The target was bacterial acyl carrier protein.

Target sequence: MDLEKRVCEIVAEQLGLDISEVTPDKNLMEDLGADSLDVVDLVMAFEDEFGVKISDQDLSKIKTVKDVVEAIRLRS

Starting minibinder sequence: SYEERLKRQIEGLKFKLYKLAMGLKREVHATGDPKVTKRFEDLAAAIRAADKEFEKGPTEELKRKLEDLVEKYQQ

Structure prediction before any mutation:
């Protein structure tokens, strides 16, 4: 499974975006329009999908889609 | 600059609130306790209000509101 691709798909689905708008360098809040609760929901969706637990420290570092991918990779 | 420093401080406080909200939401899922559910819903409403206020730019008033929220929900 391509982790990066699957993360982008989940982001697009959760935020109601076309998949073409979601690339790893995009900032969840600044570029893709996520609000704070969207971020909470996204993280929970990632944890459910990938069977991982994203720590409080990881969460504080997450700004871009790529940051999410990296956090999941470190926990899997 | 002063404004950039204030913005970063507010962003840091918002991430603390994200962590608190995630903890509460996980507890709601685990227990179904209506008191925990209401506590989460109140925090979520406060976060949404803070997001709207932050769209207008960082202010010292917003920073203080977020500090108070963090204190209230860290218990």
């Amino acid at each position: 499974m391509d982790l990066e691709k699957r993360v982008c798909e989940i982001v697009a689905e959760q935020l109601g975006l076309d998949i073409s708008e979601v690339t790893p360098d995009k900032n969840l809040m600044e570029d893709l329009g996520a609000d704070s609760l969207d971020v909470v929901d996204l993280v929970m969706a990632f944890e459910d999908e990938f069977g991982v637990k994203i720590s409080d420290q990881d969460l504080s570092k997450i700004k871009t889609v790529k940051d999410v991918v990296e956090a999941i990779r470190l926990r899997s | 600059s002063y404004e950039e420093r204030l913005k970063r401080q507010i962003e840091g406080l918002k991430f603390k609130l994200y962590k608190l909200a995630m903890g509460l939401k996980r507890e709601v899922h685990a227990t179904g306790d209506p008191k925990v559910t209401k506590r989460f819903e109140d925090l979520a409403a406060a976060i949404r209000a803070a997001d709207k206020e932050f769209e207008k730019g960082p202010t010292e008033e917003l920073k203080r509101k977020l500090e108070d929220l963090v204190e209230k929900y860290q218990q």

All structures and binding outcomes described here were predicted by computer, and none was measured in an experiment.

The first variant put tryptophan in place of Arg48 and threonine in place of Asp51, both on the binder's second helix, and it underperformed the starting design in silico. Arg48 had rested against the target's Leu37, while Asp51 had hydrogen-bonded to both the side chain and backbone of the target's Ser36. The variant could not be placed reliably on the target, so its contacts were unknown, and neither mutation could be blamed alone.

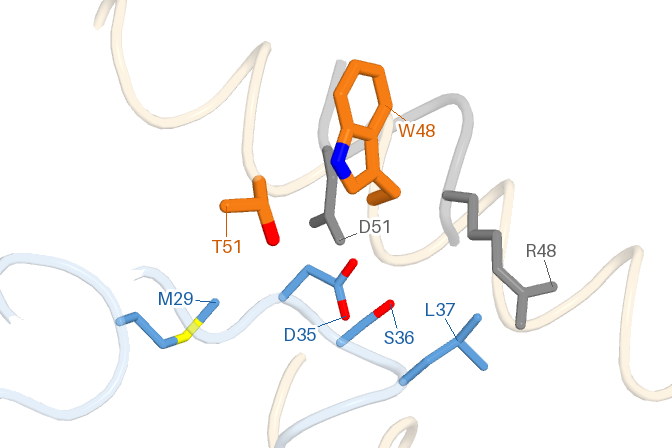
Tryptophan in place of Arg48 and threonine in place of Asp51, with old side chains gray, new ones orange, and the target's Met29, Asp35, Ser36 and Leu37 blue. Throughout, dashed lines are the polar contacts of just the one model drawn; the description keeps to bonds found in a majority of the models.

On the binder's first helix, tyrosine in place of Lys25 with lysine in place of Arg26 was expected to reduce affinity. Lys25 had formed a salt bridge with the target's Asp41 and leaned on its Met44, and Arg26 had paired with its Glu47. No dependable binding arrangement emerged. Tyrosine lacks lysine's charge and lysine has less reach than arginine, so either pairing may have suffered.

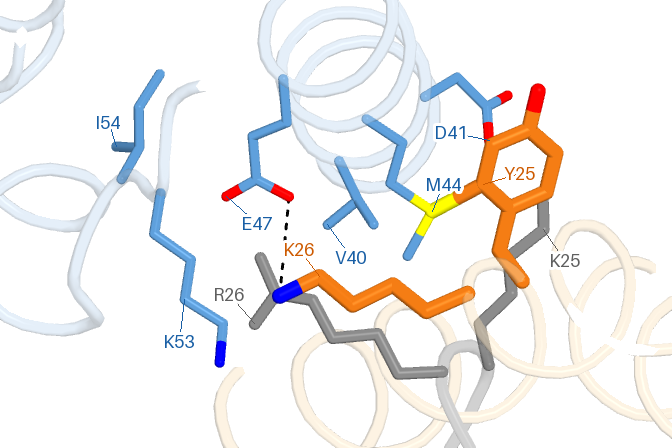
Tyrosine in place of Lys25 and lysine in place of Arg26, near the target's Asp41, Met44 and Glu47.

Leucine in place of both Phe15 and Tyr18, on the first helix, outperformed the starting design in silico and was carried forward. Leu15 lay against the target's Ser60, as phenylalanine had. Leu18 still touched the target's Ser36 but lacked tyrosine's hydrogen bond to it. The binder also shifted, and its Asp51 lost the bond to that serine's backbone. These contacts did not explain the gain.

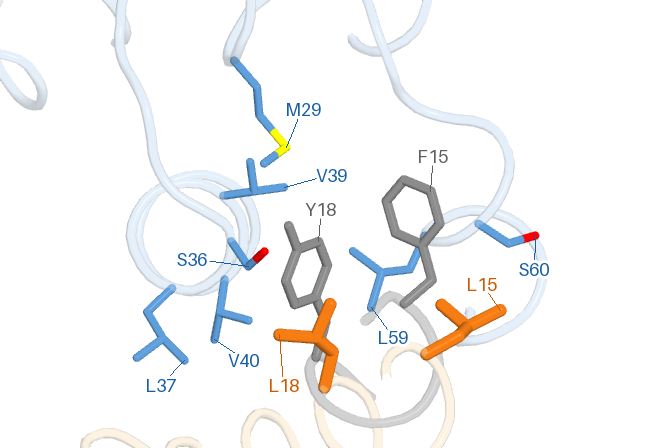
Leucine in place of Phe15 and Tyr18, with target residues including Ser36, Val40, Leu59 and Ser60.

Next came arginine in place of Tyr2 and tyrosine in place of Leu18, a pair expected to enhance affinity further. Binder position 2 had no lasting contact before or after. The restored Tyr18 regained its hydrogen bond to the target's Ser36 and, as the binder shifted again, also reached Val40 and Leu59. Elsewhere, the binder's Leu15, Lys19 and Met22 gained contacts with the target's Leu59, Ile54 backbone and Met44, respectively. Tyrosine seemed the likelier contributor, though it was not tested alone. The best design so far now differed from the start only by Arg2 and Leu15.

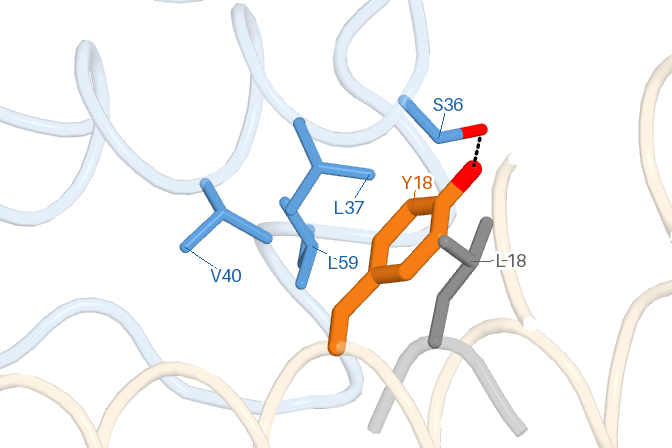
Tyrosine in place of Leu18, beside the target's Ser36, Leu37, Val40 and Leu59.

With glutamine in place of Met22 and asparagine in place of Asp51, the binder greatly underperformed that design in silico. Met22, on the first helix, had nestled among the target's Val40, Val43 and Met44, and Asp51 had hydrogen-bonded to its Ser36. The variant's position was uncertain. A polar amide would plausibly suit that greasy patch poorly, but the mutation at 51 could also have accounted for the loss.

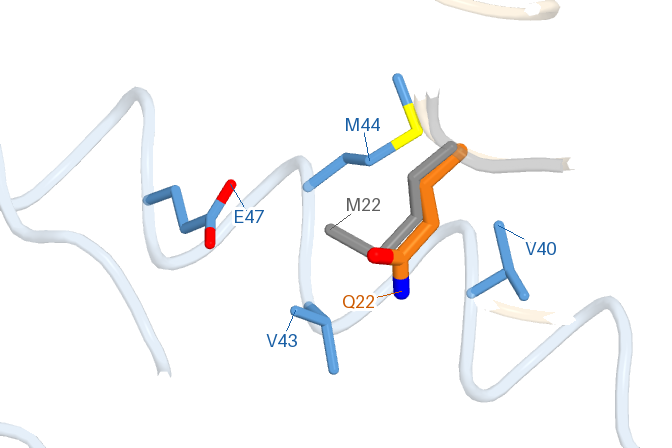
Glutamine in place of Met22, overlaid on the earlier design's pose, with the target's Val40, Val43, Met44 and Glu47.

Glutamine in place of Asp51, on its own, was expected to reduce affinity sharply. Aspartate had offered the target's Ser36 a short, charged hydrogen-bond acceptor, and with the longer, neutral glutamine no trustworthy complex was predicted. Length, charge or both could have mattered.

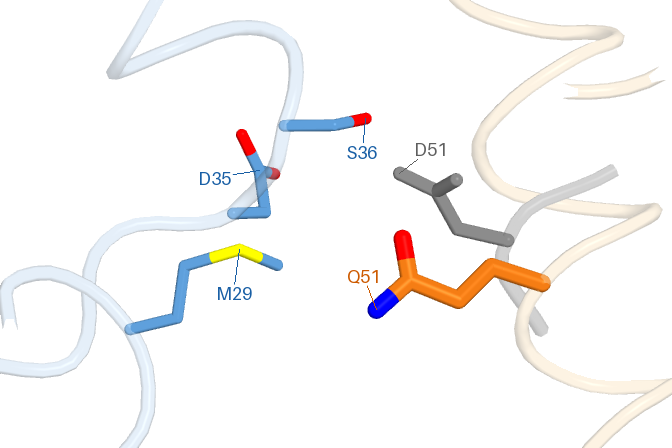
Glutamine in place of Asp51, near the target's Met29, Asp35 and Ser36.

A variant with alanine in place of Arg26 underperformed in silico by a wide margin. In the best design so far, this arginine lay along the target's Met44 and formed salt bridges with Glu47 and Asp48. Alanine only grazed Met44, which suggested that the site rewarded a long side chain ending in a positive charge.

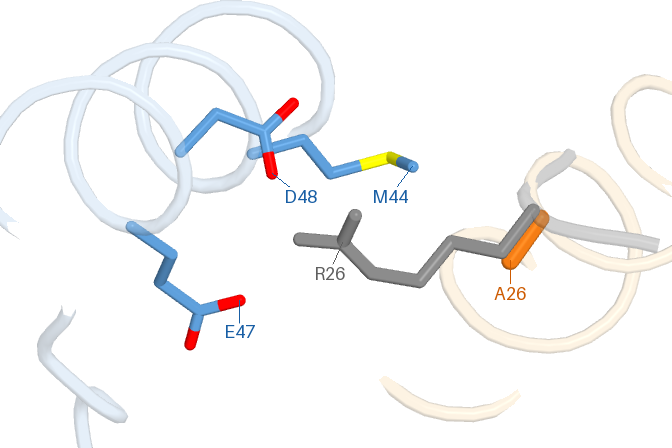
Alanine in place of Arg26, facing the target's Met44, Glu47 and Asp48.

Phenylalanine in place of Lys14, combined with arginine in place of Asp51, was expected to reduce affinity greatly. Lys14, on the first helix, had only brushed the target's Ser36, whereas Asp51 had hydrogen-bonded to it. The new side chains could not be located with confidence. The bulk and reversed charge at 51 were the stronger suspects, although the two effects were not separated.

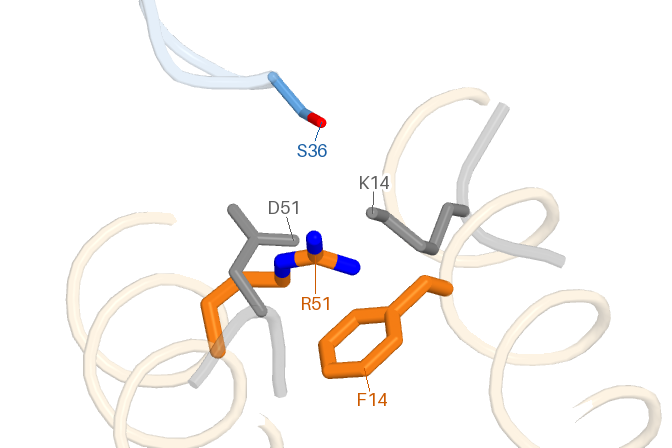
Phenylalanine in place of Lys14 and arginine in place of Asp51, around the target's Ser36.

Asparagine in place of Asp51, now tried singly, markedly underperformed in silico and yielded no reliable complex. Asparagine is nearly the size of aspartate and can still form hydrogen bonds, so the result pointed to a need for the charged carboxylate near the target's Ser36. It also showed that the earlier loss, when this mutation accompanied glutamine at 22, proved little about the binder's Met22.

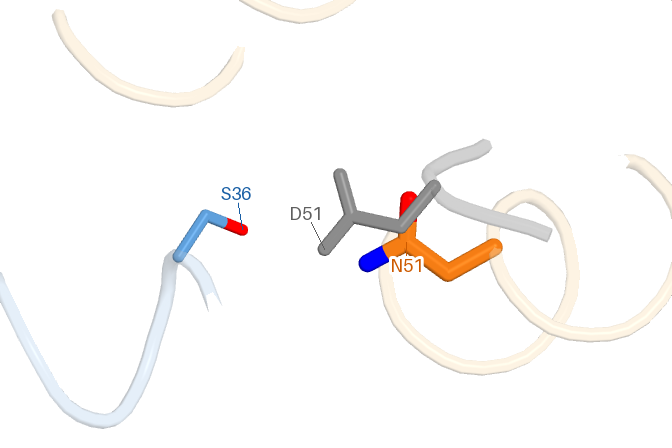
Asparagine in place of Asp51, next to the target's Ser36.

Glycine in place of both Tyr18 and Lys25 was expected to reduce affinity severely. These mutations removed the ring that met the target's Ser36, Val40 and Leu59, along with the lysine that engaged its Asp41 and Met44. The modelled binder had no well-defined placement. Glycine also tends to loosen helices, which may have added to the cost.

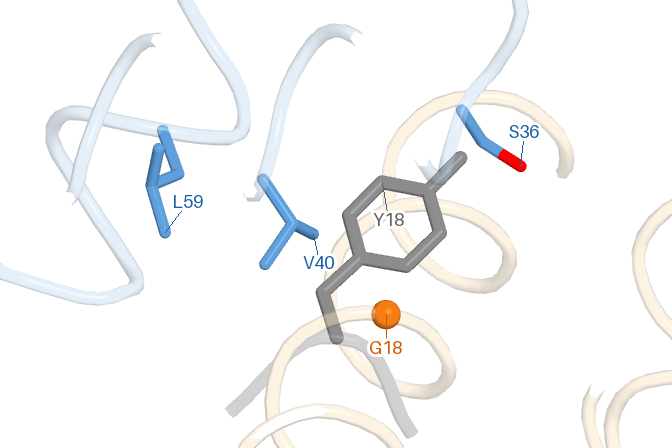
Glycine in place of Tyr18, opposite the target's Ser36, Val40 and Leu59.

Tyrosine in place of Ala21, on the first helix, outperformed the best design so far in silico and was kept. Alanine had scarcely reached the target's Val40, whereas tyrosine covered Leu37, Val40 and Asp41 and hydrogen-bonded to Asp41. It apparently filled unused space, with a ring for the nonpolar surface and a hydroxyl for the acid beside it. The binder's Tyr18 also gained the target's Leu37, and its Arg48 formed a salt bridge with the target's Asp38. In exchange, the binder's Lys19, Met22 and Ala44 gave up their respective holds on the target's Ile54 backbone, Val43 and Leu37.

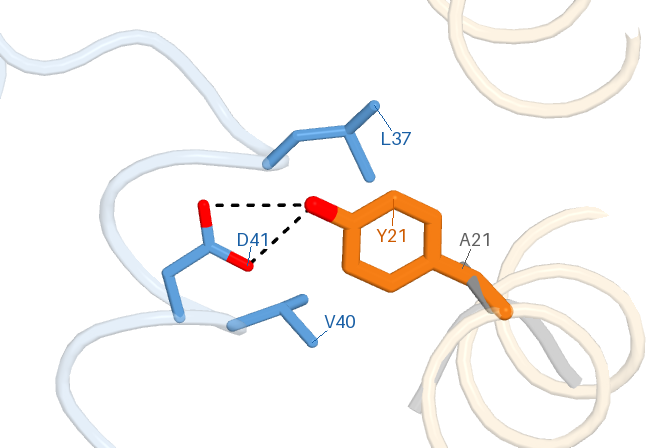
Tyrosine in place of Ala21, with the target's Leu37, Val40 and Asp41.

Asparagine in place of Lys19, together with alanine in place of Tyr21, was expected to reduce affinity substantially. Lys19's salt bridge to the target's Asp56 became a hydrogen bond, and Ala21 kept no steady contact. The binder recovered some earlier packing through Met22 and Ala44, but lost the recent gains at Tyr18 and Arg48. Removing the tyrosine probably explained part of the drop, leaving asparagine's share uncertain.

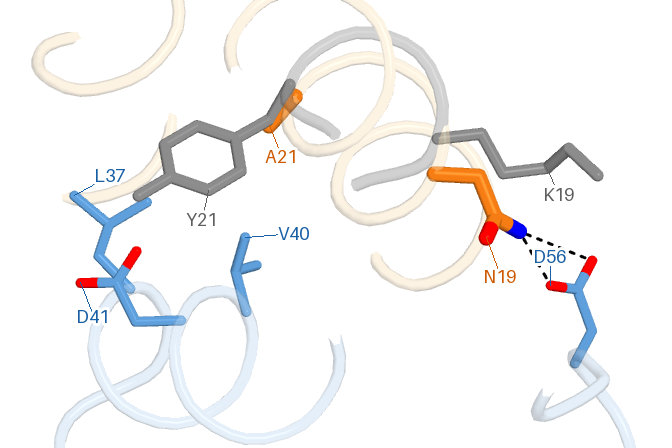
Asparagine in place of Lys19 and alanine in place of Tyr21, with the target's Leu37, Val40, Asp41 and Asp56.

The variant carrying proline in place of Arg26 and glycine in place of Ala44 heavily underperformed in silico. Proline retained none of arginine's contacts with the target's Met44, Glu47 and Asp48, and the binder's Tyr18 lost the target's Leu59. Binder position 44, on the second helix, only skimmed the target's Leu37 either way. The missing salt bridges were a likely cause, as with alanine at 26, though both new residues can also destabilize helices.

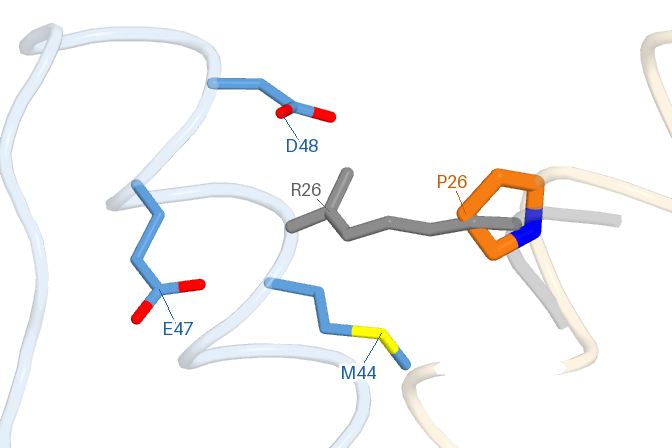
Proline in place of Arg26, across from the target's Met44, Glu47 and Asp48.

Alanine in place of both Lys25 and Asp51 was expected to reduce affinity steeply. Ala25 still touched the target's Met44 but could not pair with Asp41, and Ala51 lost the hydrogen bond to the target's Ser36. The binder's Tyr18 also stopped packing against that serine, while its Tyr21 picked up the target's Met44. Nonpolar contact seemed unable to make up for the lost polar interactions.

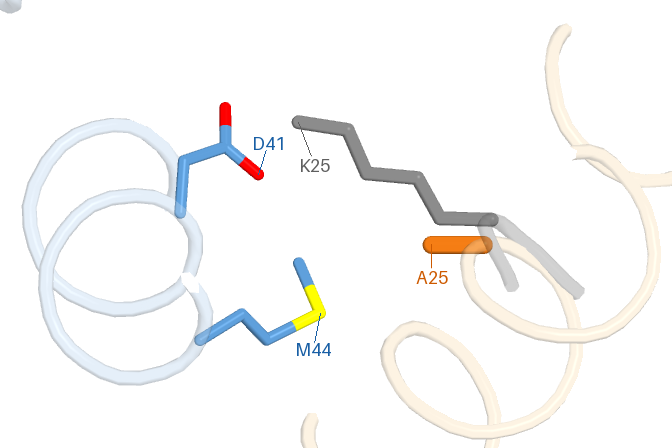
Alanine in place of Lys25, beside the target's Asp41 and Met44.

With arginine in place of Tyr21, a large reduction in affinity was expected. Tyrosine had spanned the target's Leu37, Val40 and Asp41 and hydrogen-bonded to the last of these. Arginine could in principle have paired with that acid, but the prediction settled on no clear arrangement. A flexible, charged side chain was probably a poor substitute for the ring on this partly nonpolar surface.

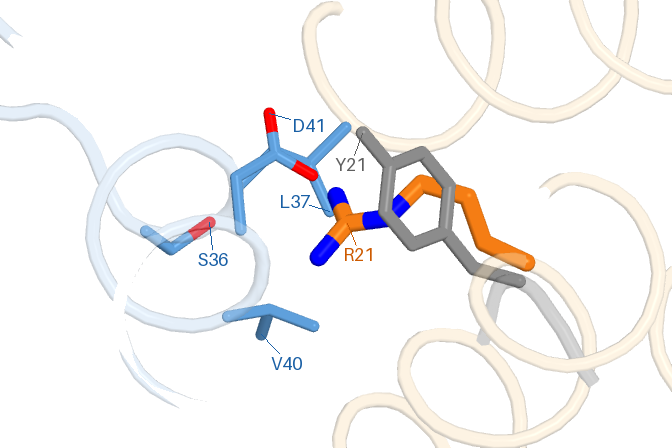
Arginine in place of Tyr21, overlaid on the earlier design's pose, with the target's Ser36, Leu37, Val40 and Asp41.

Arginine in place of Lys25 with glutamate in place of Arg48 strongly underperformed in silico. Arg25 preserved the salt bridge to the target's Asp41 and the contact with Met44. Glu48 still lay against the target's Leu37, but it forfeited salt bridges to Asp35 and Asp38 and brought a negative charge close to Asp35. That reversal was the more plausible cause, although it was not isolated.

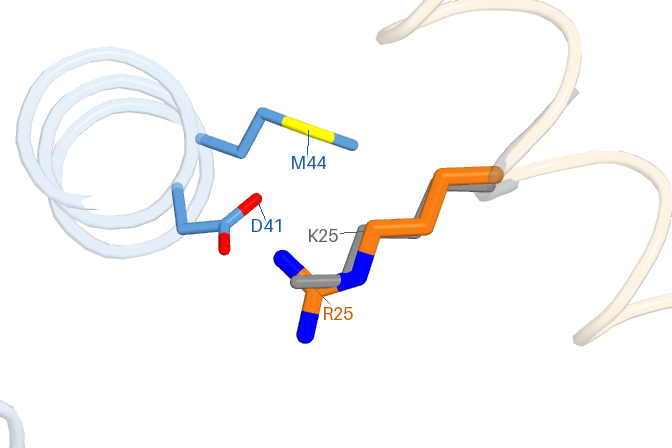
Arginine in place of Lys25, near the target's Asp41 and Met44.

The best design overall carried arginine in place of Tyr2, leucine in place of Phe15 and tyrosine in place of Ala21. It far outperformed the starting design in silico, and its interface was predicted with confidence.

Final minibinder sequence: SREERLKRQIEGLKLKLYKLYMGLKREVHATGDPKVTKRFEDLAAAIRAADKEFEKGPTEELKRKLEDLVEKYQQ

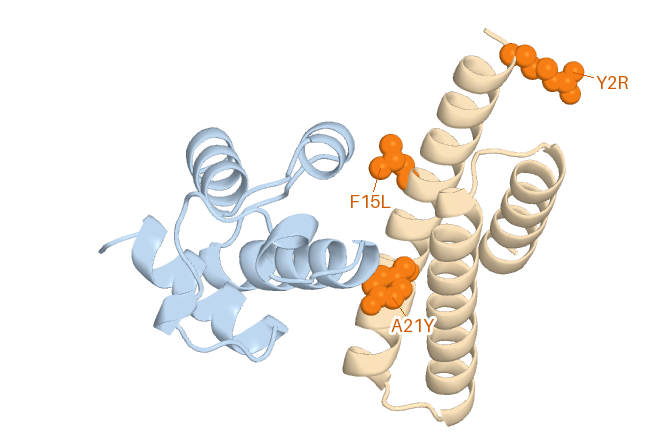
The whole final complex, with the target pale blue, the binder pale orange and the side chains that differ from the start shown as orange spheres.

Against this target, the predictions favored a binder that covered the nonpolar patch around Leu37, Val40 and Met44 and met the surrounding acids with positive charges. Tyrosines at binder positions 18 and 21 supplied rings for that patch and hydroxyls for the target's Ser36 and Asp41. The binder's Met22 and Ile47 added nonpolar contact, though neither was tested alone. Around them, the binder's long, basic Lys19, Lys25, Arg26 and Arg48 paired respectively with the target's Asp56, its Asp41, its Glu47 and Asp48, and its Asp35 and Asp38, with the clearest evidence for Arg26. Aspartate was favored at binder position 51, facing the target's Ser36, where even asparagine fared far worse. The predictions argued against replacing that aspartate, shortening Arg26, or using alanine or arginine at 21. Less certainly, since these mutations came in pairs, they also disfavored an acid at 48, an uncharged residue at 25, and glycine or proline at the binder's helical contact positions.